Researcher: What is the target, and where does the nanobody sit?

Modeller: It is a Dyella protein containing an antitoxin Xre/MbcA/ParS-like toxin-binding domain, and the sequence may cover only that domain. The site is a largely helical surface extending to the C-terminal tail.

Researcher: The target sequence is: MDSSLISDCAAHVLSIAENLSGDHDRAVAWLKESLATFDGKSALELIAEGRTDAVLRYLASIESGYVG

The starting nanobody is: QVQLVETGGGLVQTGGSLRLSCKASGRTDNIVYMGWFRQAPGKERDFVAKIRWSDGSTTYADSVKGRFTISRDNASNMVYLLMNNLKPEDTAVYYCAAVSLGGDRPIGPDGFQYWGQGTQVTVSS

Modeller: Numbering is sequential along each chain, with no antibody scheme. The binder's CDR3 lies against target Trp30, Tyr58, Ser61 and Ile62, while CDR1 reaches target Leu20, Arg26, Glu33, Ile62 and Glu63. All structures and outcomes here are computed, and none is a laboratory measurement.

Researcher: The first step is V32D/S54A/D110G. Binder Val32 rests against target Leu20 and Ile62, while binder Ser54 and Asp110 graze the site. What happens?

Modeller: It ranks far worse than the parent sequence, meaning the best design so far, and has no reliable placement. Burying a charge at position 32 is a plausible cause, though that replacement is not isolated.

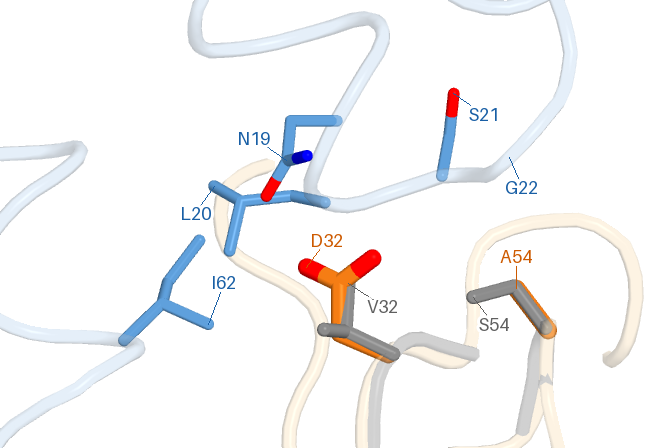
V32D and S54A overlaid on the parent's pose, with old side chains gray, new ones orange, and target Asn19 to Gly22 and Ile62 blue. These views use one predicted model apiece and draw its polar contacts as dashes; a bond that most other predictions lack is treated as absent in the text.

Researcher: What about R52Q? Arg52 in CDR2 forms a salt bridge with target Glu63 and a hydrogen bond to the target's Asn19 backbone.

Modeller: That is predicted to weaken binding. The new contacts are uncertain, but glutamine lacks arginine's charge and reach, and either could matter.

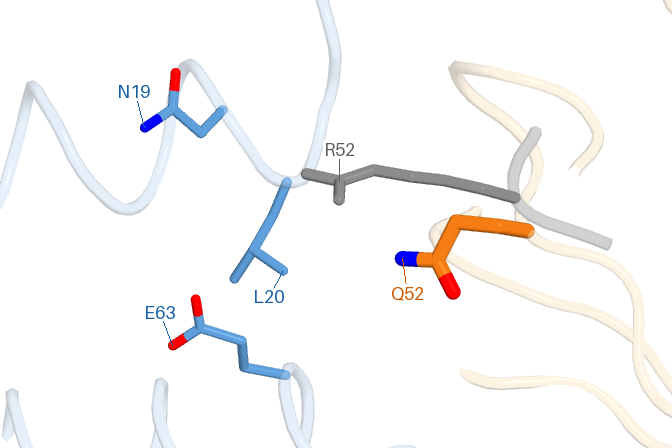
R52Q beside target Asn19, Leu20 and Glu63.

Researcher: And Y33G/L101I/P109I? Binder Tyr33 contacts target Ile62 and Glu63, Leu101 meets target Trp30, and Pro109 skims target Ser64 and Gly65.

Modeller: It ranks worse. The nanobody shifts, Gly33 only brushes target Tyr66, and the binder's Arg52 salt bridge disappears, although Ile101 touches more of the target. The blame cannot be assigned to one replacement.

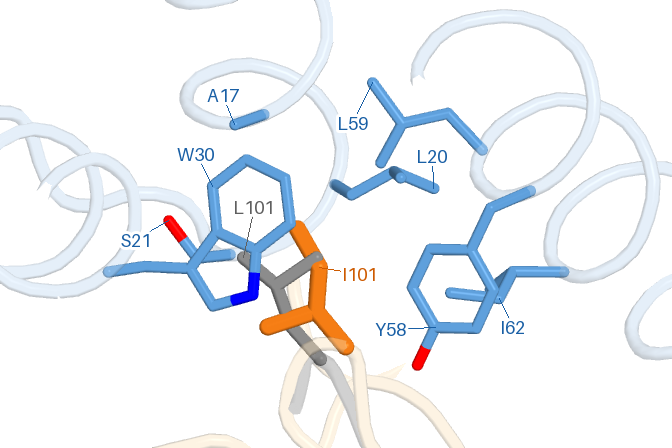
L101I among target Ala17, Leu20, Trp30, Tyr58, Leu59 and Ile62.

Researcher: How does V99L fare? Val99 in CDR3 sits against target Ile62.

Modeller: Predicted affinity decreases, and no dependable arrangement emerges. Leucine is also hydrophobic, so its extra length or different branching is probably the difficulty.

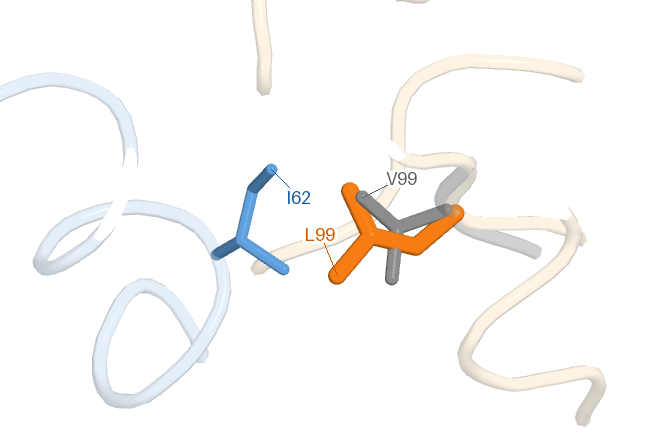
V99L beside target Ile62.

Researcher: I107V trims a CDR3 side chain touching target Tyr58, Ser61 and Ile62. Does that matter?

Modeller: It ranks about the same and is not kept. Val107 retains target Ser61 and Ile62 but loses Tyr58. Binder Gly102 gives up its backbone hydrogen bond while Leu101 gains bonds to target Trp30 and Tyr58, so the changes may cancel.

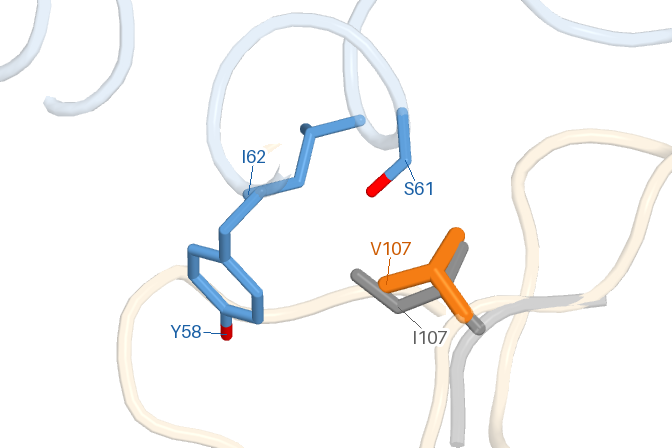
I107V beside target Tyr58, Ser61 and Ile62.

Researcher: What does L101I do alone, at the CDR3 contact with target Trp30?

Modeller: It is expected to hurt. Ile101 reaches target Ala17, Leu20, Trp30, Leu59 and Ile62 and makes backbone hydrogen bonds, but binder Gly102 loses its bond to target Tyr58. Branching next to the backbone may distort the loop despite the broader contact.

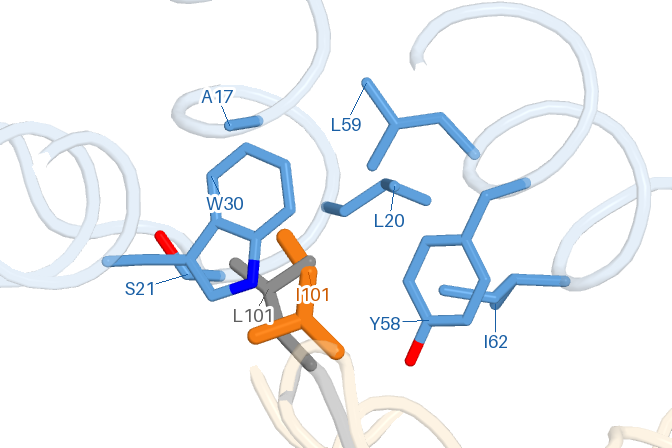
L101I with target Ala17, Leu20, Trp30, Tyr58, Leu59 and Ile62.

Researcher: Next is Y33V/D55S/S100V. Binder Tyr33 lies on target Ile62 and hydrogen-bonds to Glu63, binder Asp55 has no stable contact, and Ser100 grazes target Tyr58 and Ile62.

Modeller: This ranks better and becomes the parent sequence. The new side chains touch the target lightly at most. Binder Asn30 and Leu101 gain contacts with target Ser21 and Ala17 respectively, while the Arg52 salt bridge and Ile107's contact with target Tyr58 go. The loops may settle more favorably, but no single replacement can take the credit.

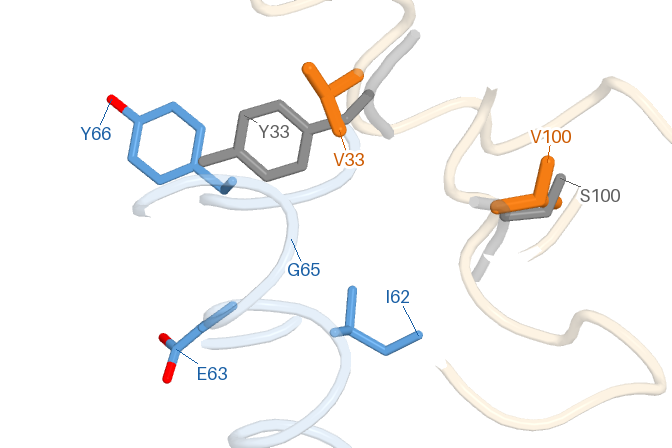
Y33V and S100V near target Ile62, Glu63, Gly65 and Tyr66.

Researcher: What about F112L? Phe112 in CDR3 makes no lasting target contact.

Modeller: The variant is expected to be a weaker binder. Leu112 also stays off the target, but binder Lys50 loses its hydrogen bond to the target's Gly65 backbone. The aromatic ring may support the binding loops from within.

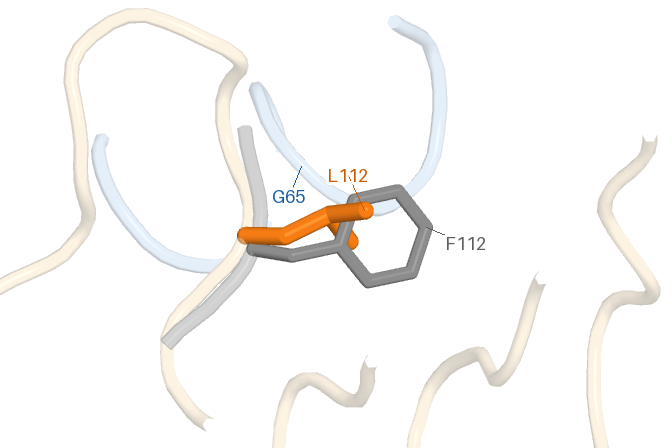
F112L with target Gly65.

Researcher: And R52T/L101W/G102N? Binder Arg52 now leans on target Tyr66, Leu101 meets target Ala17 and Trp30, and Gly102's backbone bonds to target Tyr58.

Modeller: Predicted affinity decreases sharply, with no trustworthy placement. Larger residues could crowd CDR3, and losing arginine may add to the cost.

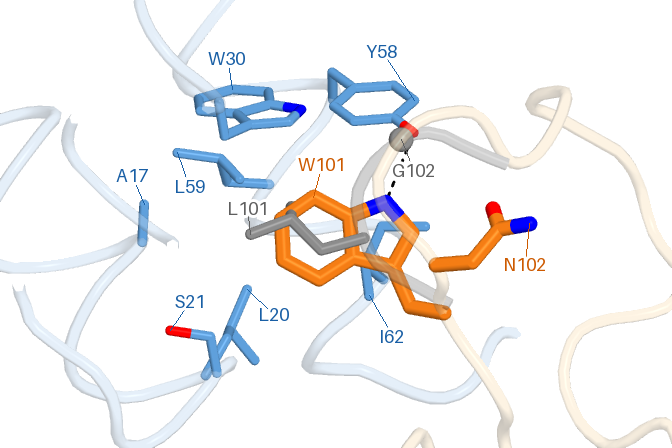
L101W and G102N near target Ala17, Leu20, Trp30 and Tyr58.

Researcher: How does I107V fare in this parent sequence, where Ile107 touches target Ser61 and Ile62?

Modeller: It is predicted to strengthen binding and is carried forward. Val107 keeps both contacts, and binder Gly111 gains a backbone-to-backbone hydrogen bond with target Gly65. With the contact to target Tyr58 already gone, trimming may now cost nothing and let the loop settle closer.

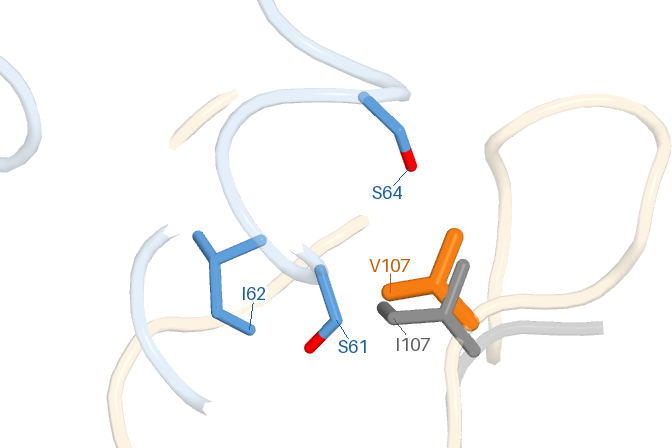
I107V beside target Ser61, Ile62 and Ser64.

Researcher: Next is V33I/V99P/G103N. Binder Val33 contacts target Gly65, Val99 meets target Ile62, and Gly103's backbone bonds to target Tyr58.

Modeller: It ranks far worse, and its contacts cannot be assigned. Introducing proline and removing glycine both restrict the backbone, which might deform CDR3, though V33I could also contribute.

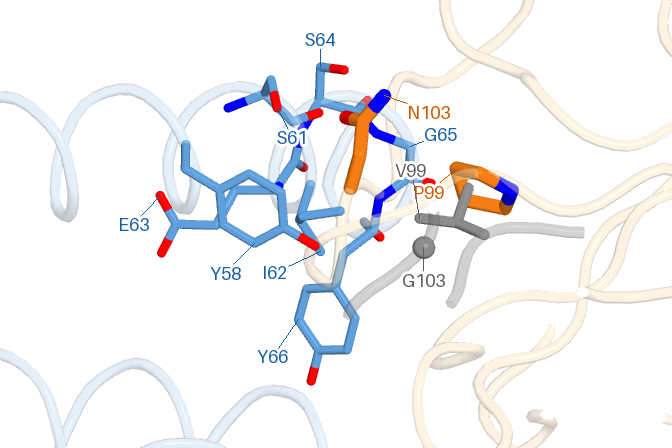
G103N and V99P overlaid on the parent's pose, near target Tyr58 and Ser61 to Tyr66.

Researcher: What about R105Q? Arg105 in CDR3 has no persistent partner on the target.

Modeller: Predicted affinity increases, and this becomes the parent sequence. Gln105 has no persistent partner either, so the contacts do not explain the gain.

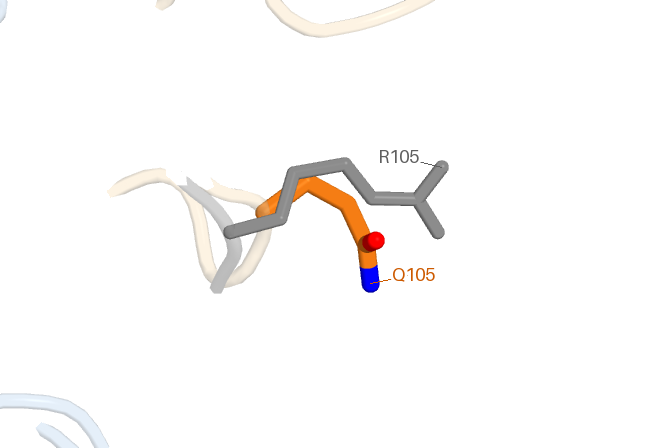
R105Q, with no target residue close enough to draw.

Researcher: L101M changes the leucine against target Ala17 and Trp30. What follows?

Modeller: It ranks worse. Met101 additionally reaches target Leu20 and Leu59, but binder Asn30 loses its hydrogen bond to the target's Arg26 backbone. As with isoleucine, wider contact comes with a loss elsewhere, suggesting that leucine's shape suits this patch.

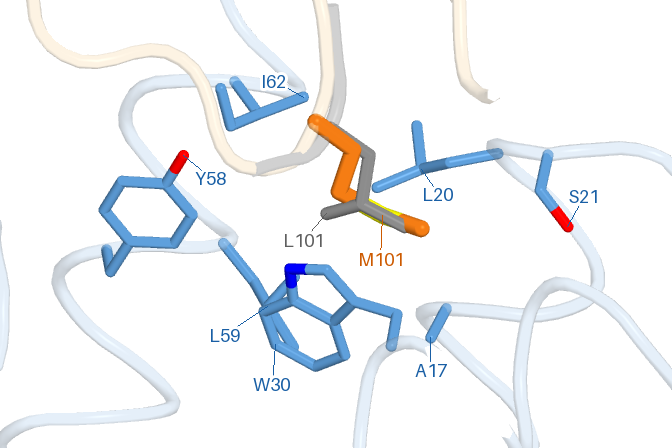
L101M among target Ala17, Leu20, Trp30 and Leu59.

Researcher: And S54T? Ser54 in CDR2 lightly brushes target Ser21 and Gly22.

Modeller: The ranking is essentially unchanged, so serine stays. Thr54 hydrogen-bonds to the target's Ser21 backbone and rests on Gly22. Such contacts may only repay the cost of displacing water.

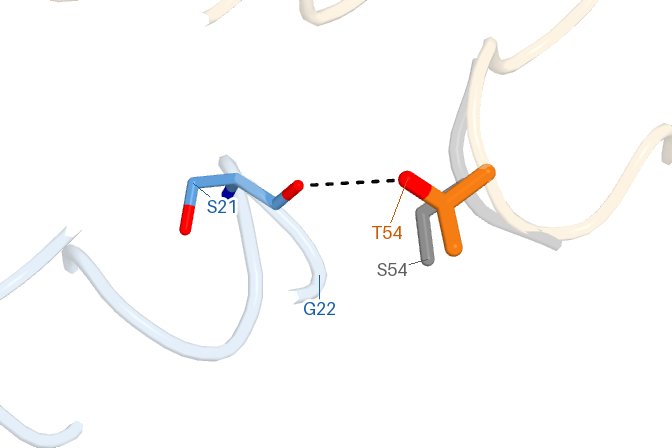
S54T beside target Ser21 and Gly22.

Researcher: What does V107I do, where the binder's valine touches target Ser61 and Ile62?

Modeller: The reversal is expected to hurt. Isoleucine keeps those contacts, but the bond between binder Gly111 and target Gly65 disappears. This supports the idea that the smaller residue lets the backbones meet.

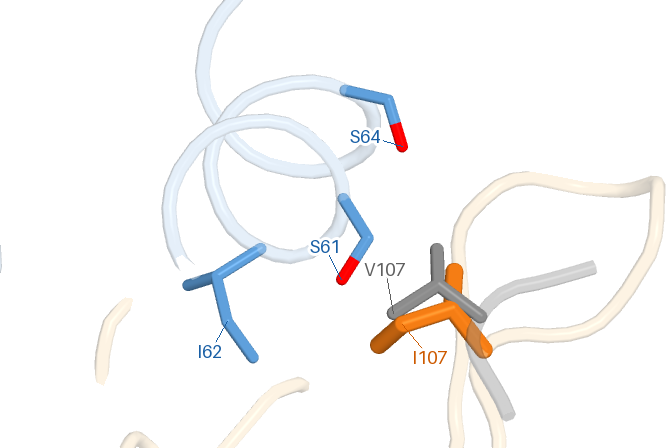
V107I beside target Ser61, Ile62 and Ser64.

Researcher: Next is R27H/V33I/G102Q. Binder Arg27 forms a salt bridge with target Glu33, Val33 grazes target Gly65 and Tyr66, and Gly102 bonds to target Tyr58.

Modeller: It is expected to be a much weaker binder, with no clear docking position. Mostly neutral histidine would probably give up the salt bridge, and glutamine may not fit where glycine sits, but their effects are not separated.

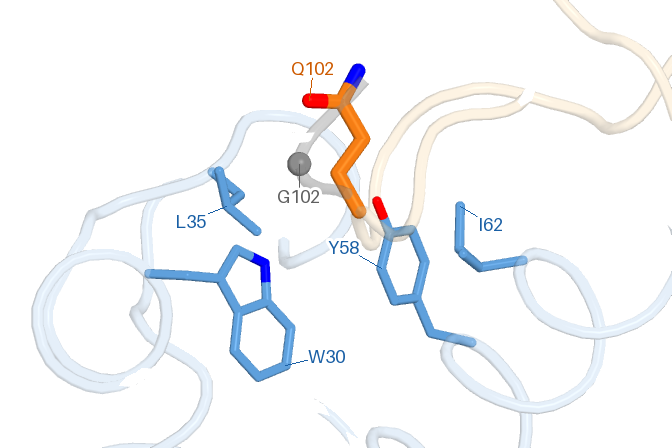
G102Q overlaid on the parent's pose, near target Trp30, Leu35, Tyr58 and Ile62.

Researcher: And V33R/G103S/V107I? Binder Val33 skims target Gly65 and Tyr66, Gly103 bonds to target Tyr58, and Val107 touches target Ser61 and Ile62.

Modeller: This step ranks far worse. Arg33 bonds to the backbone of target Ile62 and Ser64, Ser103 keeps glycine's bond, and the binder's Arg52 salt bridge returns. However, binder Ile107 loses target Ser61, Val32 loses target Tyr66, and Asn30 and Lys50 lose hydrogen bonds to target Arg26 and Gly65. The new polar contacts apparently cannot compensate.

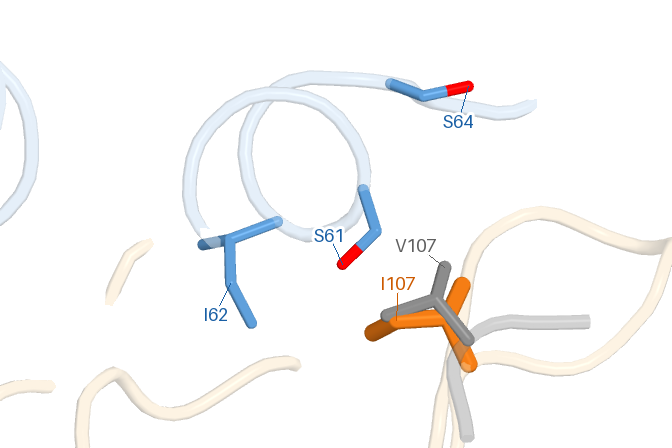
V107I with target Ser61, Ile62 and Ser64.

Researcher: What about S54A/V99M/L101I? Binder Ser54 brushes target Ser21 and Gly22, Val99 meets target Ile62, and Leu101 contacts target Ala17 and Trp30.

Modeller: It is predicted to weaken binding greatly, leaving the placement uncertain. L101I and a longer residue at 99 each rank worse alone in the starting design, so both may contribute here.

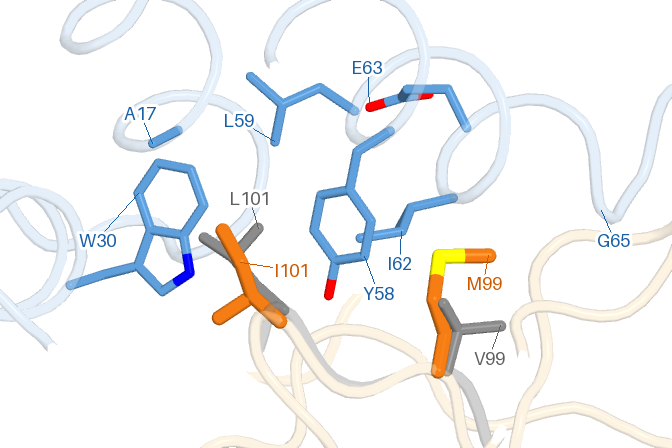
L101I and V99M near target Ala17, Trp30, Tyr58 and Ile62.

Researcher: Which design ranks best overall?

Modeller: The one carrying Y33V/D55S/S100V/R105Q/I107V. It ranks far better than the start, with a moderately confident predicted interface. Its sequence is: QVQLVETGGGLVQTGGSLRLSCKASGRTDNIVVMGWFRQAPGKERDFVAKIRWSSGSTTYADSVKGRFTISRDNASNMVYLLMNNLKPEDTAVYYCAAVVLGGDQPVGPDGFQYWGQGTQVTVSS

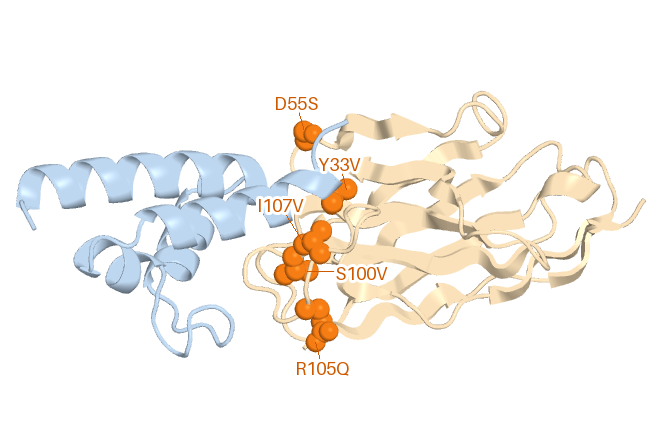
The whole final complex, with the target pale blue, the binder pale orange, and side chains that differ from the start as orange spheres.

Researcher: So what does this target want from a binder?

Modeller: The predictions favor compact hydrophobic side chains around target Ile62, supplied by binder Val32, Val99 and Val107, and leucine at 101 against target Ala17 and Trp30. They favor keeping binder Gly102 and Gly103, whose backbones bond to target Tyr58, and letting binder Lys50 and Gly111 reach the backbone of target Gly65. Around that core, binder Arg27 pairs with target Glu33, Asp29 and Asn30 bond to target Arg26, and Arg52 lies on target Tyr66.

They disfavor longer residues at binder position 99, isoleucine or methionine at 101, glutamine at 52, and leucine in place of Phe112. Charge at 32 and replacing those glycines also look risky, though only from combined replacements. Extra contacts at one position tend not to help when they cost hydrogen bonds elsewhere.